User: The target is an ABM domain-containing protein from Thermofilaceae: MYAKTFRYRVEPEKLGEVISLVREMDTRMLSYNVAFRKYTLVRENMGEVEFLEVYLFDGWEDWRKLMEHTRGDEKLEHAWREFESVVKGVFSEDDWEVVGYF
The starting binder is a nanobody, numbered sequentially along its chain: DVQLVESGGGLVQAGGSLRVSCAASGRTSSINAMGWFRQAPGKEREFVAAIRLRLDATYYADSVKGRFTISRDSAKNTVYLQMNSLKPEDTAVYYCAATERVFPFLSDEADDYDYWGQGTQVTVSS

This is the structural model for those sequences.
């Protein structure tokens, strides 16, 4: 089992817009019938809202299938462009191997 | 069209450092991420590192994490790969690549990159 994570910060006044865009993108990706689970975590950090998005999947093949389905999805791409315009600054992407869960 | 030109390759001793650069020109506003791949003689081209041009997010192959740093100069449409603690197995032709893909995940798949440079040789002597 593996994870992809995305971490970024959002100004409080943009929070509602970012949540709506993330939900829209999640809905598109869940419709592809690819096996994965997704968690969106938030916390307050220094007057900003920090987001941590976690994708969990059994193998890298599931991730590759998800990425292939995203190619040419105009609604997903539009939501991503709007997301990019409101999320500024550092945006980290990391890969993880899951070594235990209970 | 987009043109990518690598520079900064050369010969370096093991344990040494080298910085390679990739300058993008032409229709660069369509590019959403850039990265580096490498190919050693007799091997398949392999992913090294990638960076988003709008969000400054980075992604590294496990073999280079902690030793290599990808960065960019937004004013110059230039991407850099700082290579530290170089090993003989890092010897390869290093290729710059760029993608017009919009959706968000930095890719380690060569097929997801639309534009390629001609490559720059990096040779690490023991």
């Amino acid at each position: 089992m593996y994870a992809k994570t995305f971490r970024y910060r959002v100004e409080p006044e943009k929070l509602g817009e970012v949540i709506s865009l993330v939900r829209e993108m999640d809905t598109r990706m869940l419709s592809y019938n690819v096996a994965f689970r997704k968690y969106t975590l938030v916390r307050e950090n220094m007057g900003e809202v920090e987001f941590l998005e976690v994708y969990l999947f059994d193998g890298w093949e599931d991730w590759r299938k998800l990425m292939e389905h995203t190619r040419g999805d105009e609604k997903l791409e539009h939501a991503w462009r709007e997301f990019e315009s409101v999320v500024k600054g550092v945006f980290s992407e990391d890969d993880w191997e899951v070594v235990g869960y209970f | 069209d987009v043109q990518l030109v690598e520079s900064g390759g050369g010969l370096v001793q093991a344990g040494g450092s080298l910085r390679v650069s990739c300058a993008a020109s032409g229709r660069t506003s369509s590019i959403n991420a850039m990265g580096w791949f490498r190919q050693a003689p007799g091997k398949e081209r392999e992913f090294v590192a990638a960076i988003r041009l709008r969000l400054d997010a980075t992604y590294y192959a496990d073999s280079v994490k902690g030793r290599f740093t990808i960065s960019r100069d937004s004013a110059k449409n230039t991407v850099y790969l700082q290579m530290n603690s170089l090993k003989p197995e890092d010897t390869a032709v290093y290729y710059c690549a760029a993608t017009e893909r919009v959706f968000p995940f930095l890719s380690d798949e060569a097929d997801d990159y639309d534009y390629w440079g001609q490559g720059t040789q990096v040779t690490v002597s023991s």
How does it sit?

Advisor: All structures and binding effects here are computed, not measured. The binder's CDR2 lays R52 and L55 against target W80 and F91, with R52 also forming a salt bridge to target E93. In CDR3, V102, F103 and P104 gather around target W80, F105 rests on target F6, W63 and M67, and D112 pairs with target R71.

User: Is A57G predicted to improve on the starting design?

Advisor: Yes, it is a predicted improvement. In CDR2, A57 packs against target F91 and E93, whereas glycine only grazes F91. Less contact doesn't explain a gain, but glycine may let the loop bend more comfortably. This candidate becomes the template, the best design so far and the base for further swaps.

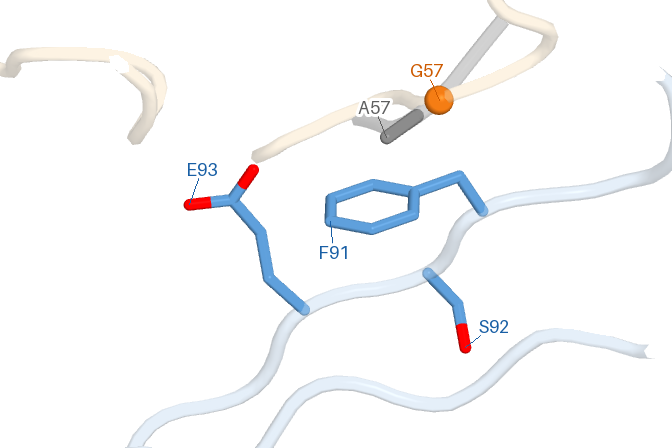
A57G beside target F91, S92 and E93, with the old side chain gray, the new one orange and target residues blue. These views use one predicted model apiece and draw its polar contacts as dashes; the text follows the consensus of the predictions, so the two can differ.

User: Which way does A33S shift predicted affinity?

Advisor: Downward. Neither residue at this CDR1 position makes steady contact with the target, so the contacts offer no explanation. The template keeps alanine.

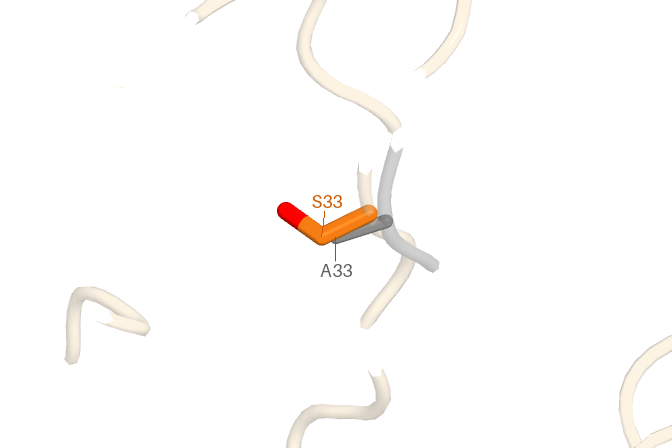
A33S, with no target residue near enough to draw.

User: Would T99R be a step backward?

Advisor: Yes, predicted binding worsens greatly. T99 in CDR3 has no steady target contact, and with arginine the complex cannot be modelled confidently. The long, charged side chain may disturb the loop, and the swap is set aside.

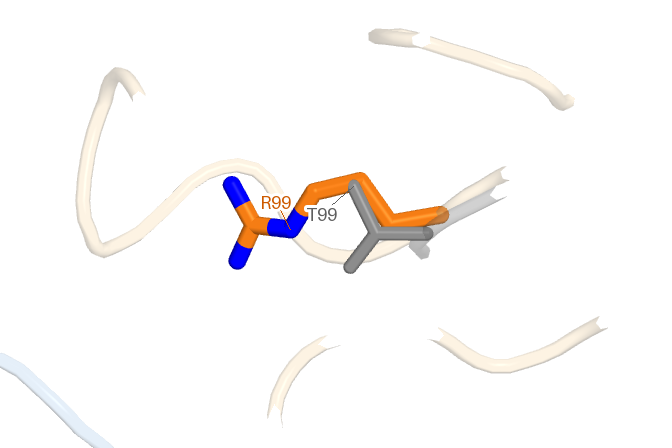
T99R, with no target residue in drawing range.

User: Should T99R+E109V be avoided?

Advisor: No, it boosts predicted binding. R99 has no steady target contact, and CDR3 position 109 goes from brushing target R64 to brushing R71. Binder R101 leaves the like-charged target R71, while L55 gains target K88 and D56 forms a backbone hydrogen bond with target G89. Valine apparently makes R99 tolerable, though its effect alone is unknown. Both swaps enter the template.

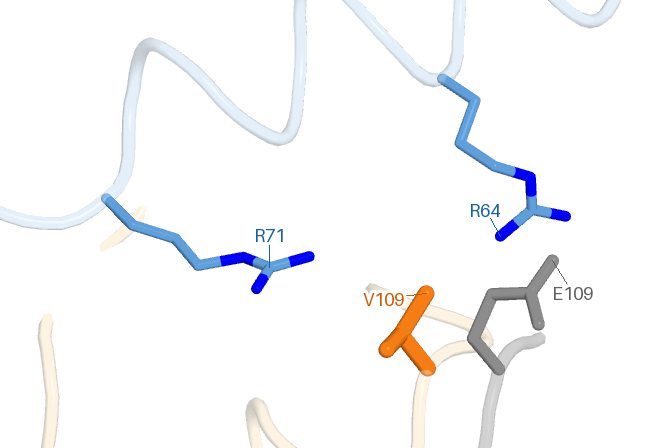
E109V near target R64 and R71.

User: Is G57A expected to beat this template?

Advisor: No, it is a predicted step backward. Both residues only graze target F91, but the pose shifts. Despite new polar contacts elsewhere, binder R52 loses target F91 and E93, and L55 loses target K88. Glycine stays, now favored in both backgrounds.

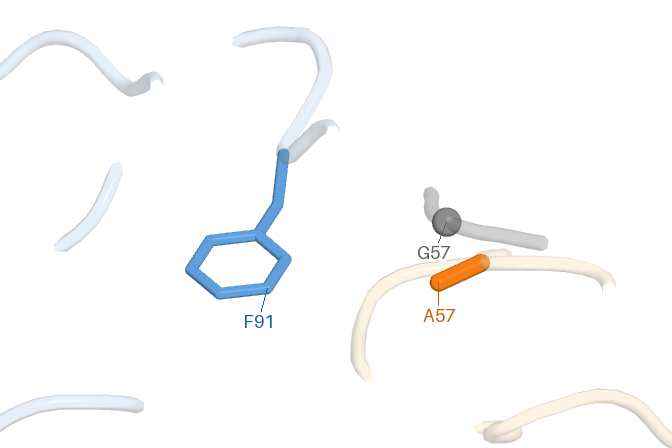
G57A beside target F91.

User: Where does L55D take affinity?

Advisor: Sharply downward, by prediction. The CDR2 leucine packs against target W80, K88 and F91, and aspartate yields no reliable pose. A short, charged group probably suits that aromatic surface poorly, so leucine stays.

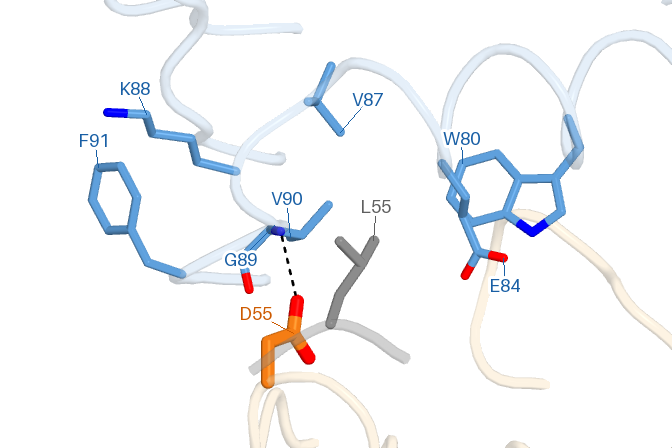
L55D among target W80, E84, K88 and F91.

User: Would F105N set the binder back?

Advisor: Yes, modelled binding is far worse. The CDR3 ring lies against target F6, M29, W63 and T70. Asparagine keeps only F6 and W63, and the pose shifts. A small amide likely cannot fill this largely hydrophobic pocket, and the template is unchanged.

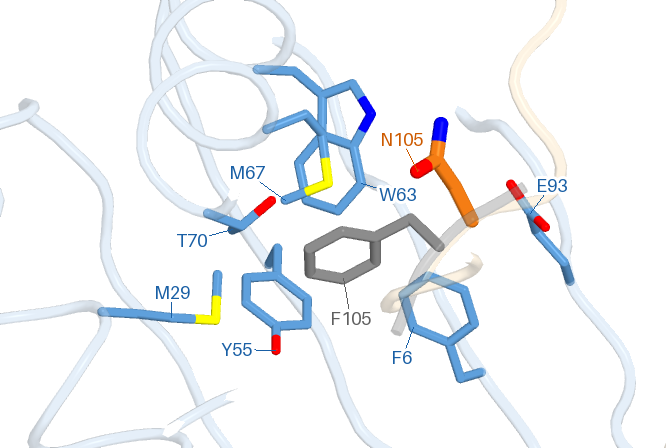
F105N among target F6, M29, W63 and T70.

User: Is L106G one to avoid?

Advisor: Yes, predicted binding drops steeply. L106 in CDR3 only skims target M67 and E93. Glycine makes a backbone hydrogen bond to E93, but binder L55 and D56 lose target K88 and G89. Leucine stays, and it may matter more for loop shape than for direct contact.

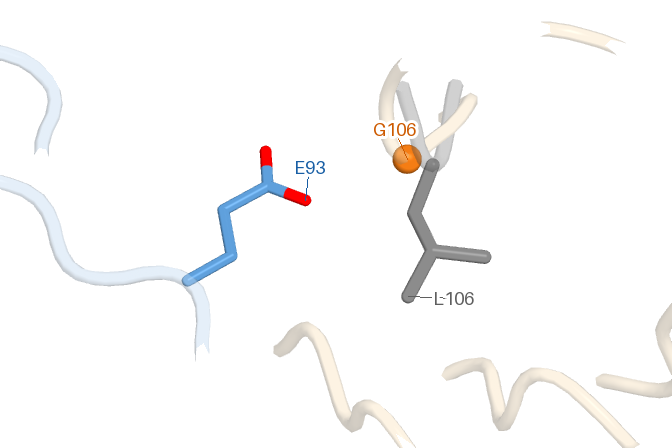
L106G beside target E93.

User: Does F103T+L106Y improve on the template?

Advisor: No, it is a large predicted step backward. Binder F103 now lies against target R71, whereas threonine just brushes target W80. Y106 packs against target E93, and binder Y59 loses a hydrogen bond to target K4. Neither swap can be singled out, and neither is kept.

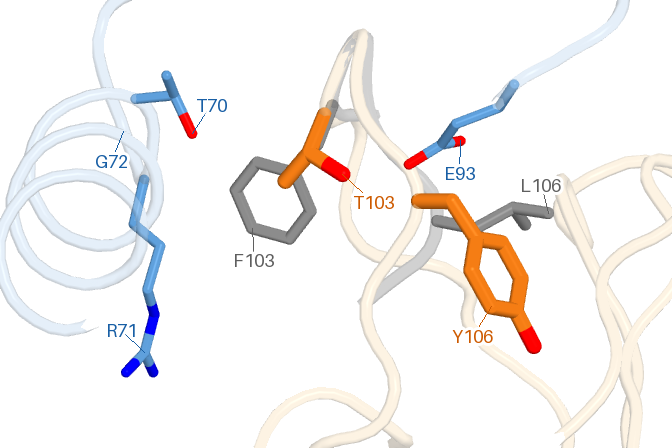
F103T+L106Y with target T70, R71, G72 and E93.

User: Which direction does affinity move with S107V?

Advisor: Far downward, in the prediction. This CDR3 serine lightly touches target M67, and valine leaves no trustworthy pose. So light a contact explains little, though a branched side chain might distort the loop. Serine stays.

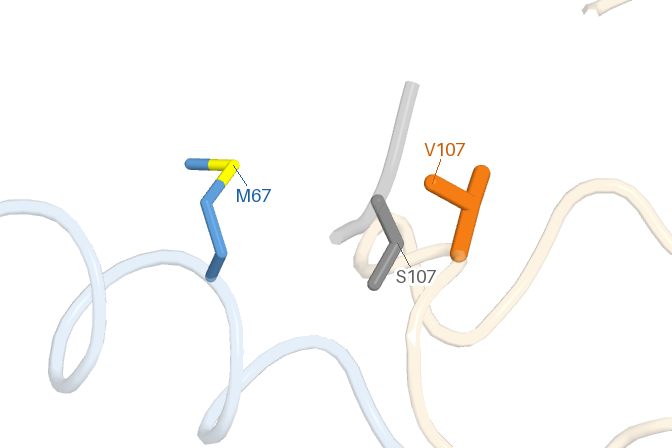
S107V beside target M67.

User: Would F103S be a step backward?

Advisor: No, it is a predicted step forward. The ring's packing against target R71 gives way to a backbone hydrogen bond with target W80, and binder F105 gains target Y55. Serine may let CDR3 settle better, even though binder R52 loses its salt bridge to target E93 and R101 again nears target R71. This candidate becomes the template.

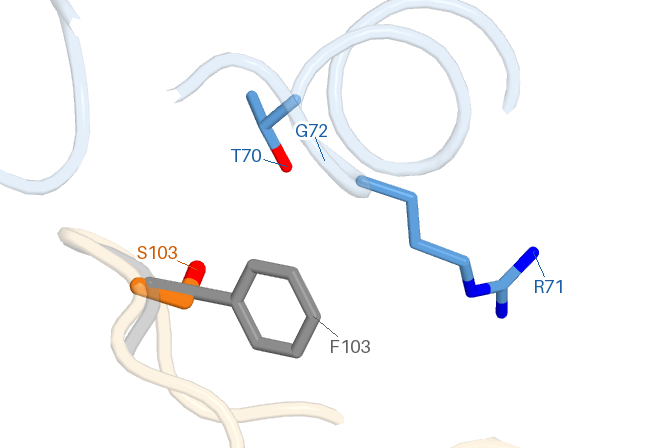
F103S near target T70, R71 and G72.

User: Should L55Q be avoided?

Advisor: Yes, expected binding falls heavily. Leucine covers target W80, E84, K88 and F91, while glutamine retains only F91. Neighboring binder D56 also loses its backbone hydrogen bonds to target G89 and F91. Leucine stays, and its nonpolar packing seems to hold CDR2 in place.

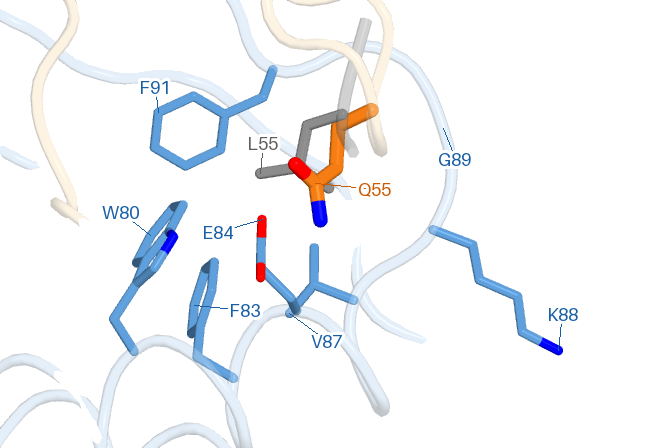
L55Q among target W80, E84, K88 and F91.

User: Is V102A+F105G predicted to be an improvement?

Advisor: No, it is predicted to be much worse. A102 keeps valine's contacts with target E77, W80 and R81 and adds a backbone hydrogen bond to E77. G105 only skims the pocket that the ring filled, and binder S103 loses its bond to target W80. The emptied pocket is a plausible cause, but the swaps aren't separated. Both are dropped.

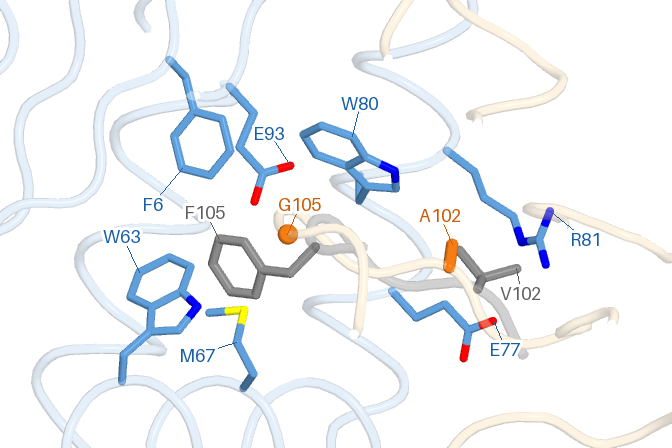
V102A+F105G with target F6, W63, M67, E77, W80 and R81.

User: How does R54H+S103E shift affinity?

Advisor: Predicted affinity drops a long way. In CDR2, histidine packs against target E84 as arginine does. E103 lacks serine's backbone bond to target W80 and only grazes M67, T70 and W80, while binder L55 and D56 lose target K88, G89 and V90. Either swap could be responsible, and the template stands.

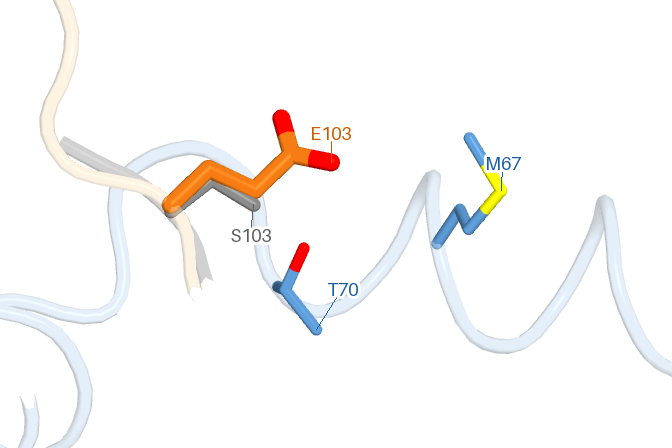
S103E near target M67 and T70.

User: Would L55R be a setback?

Advisor: Yes, a large predicted one. Leucine's packing on target W80, E84, K88 and F91 gives way to no dependable pose. With aspartate and glutamine also faring badly, this patch appears to prefer a nonpolar side chain. Leucine remains.

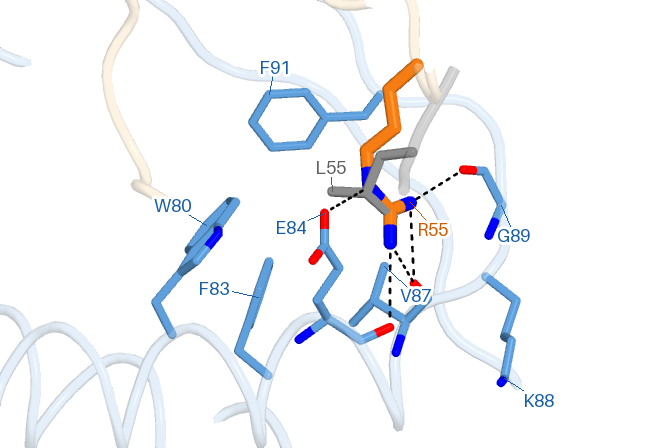
L55R among target W80, E84, K88 and F91.

User: Is D56G+F105L best avoided?

Advisor: Yes, computed binding drops sharply. G56 loses aspartate's backbone bonds to target G89 and F91 and its packing on V90, although binder G57 picks up a backbone bond to F91. L105 touches target W63, L66 and M67 but misses F6, M29, Y55 and T70. Both loops lose contacts, so the cost cannot be pinned on one. Neither swap is kept.

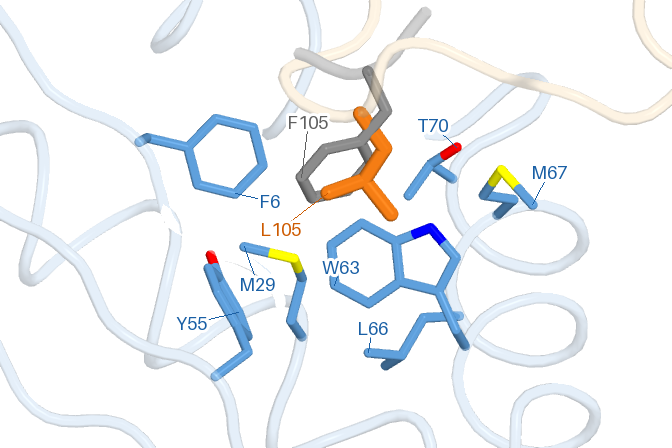
F105L among target F6, M29, Y55, W63, L66 and M67.

User: Does L55M+F105R improve on the template?

Advisor: No, it is a big predicted step backward. M55 keeps target W80, E84 and F91 and trades K88 for F83. R105 retains only target W63 and M67 of the ring's partners. A charge in that hydrophobic pocket is the likelier problem, though methionine isn't assessed alone. The template holds.

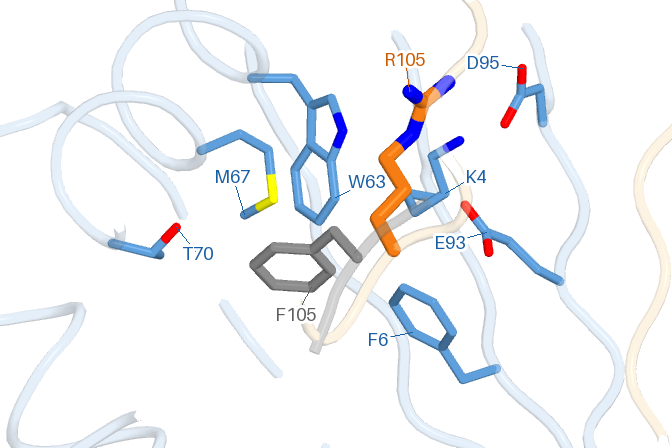
F105R among target F6, W63, M67, T70 and E93.

User: Which design comes out best overall?

Advisor: The one carrying A57G+T99R+F103S+E109V, which has a confidently modelled interface and is predicted to bind far better than the start: DVQLVESGGGLVQAGGSLRVSCAASGRTSSINAMGWFRQAPGKEREFVAAIRLRLDGTYYADSVKGRFTISRDSAKNTVYLQMNSLKPEDTAVYYCAARERVSPFLSDVADDYDYWGQGTQVTVSS

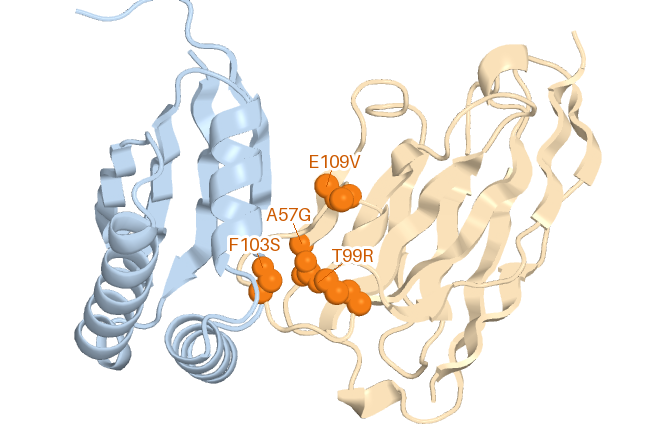
The final complex, with the target pale blue, the binder pale orange and side chains that differ from the start as orange spheres.

User: What does this target want from a binder?

Advisor: The predictions favor two hydrophobic anchors. One is leucine at binder position 55, against target W80, E84, K88 and F91. The other is phenylalanine at 105, among target F6, M29, Y55, W63, M67 and T70.

Around them, the favored design has backbone hydrogen bonds from binder D56 to target G89 and F91, and from S103 to target W80. Binder V102 and P104 also pack against W80, while Y59 bonds to target D95 and D112 pairs with target R71. Glycine is preferred to alanine at 57, and serine to phenylalanine at 103.

The predictions argue against polar or charged residues at 55, and every candidate that replaces F105 fares far worse. They also disfavor A33S, L106G, S107V and T99R without E109V, so a position that hardly touches the target is not necessarily free to change.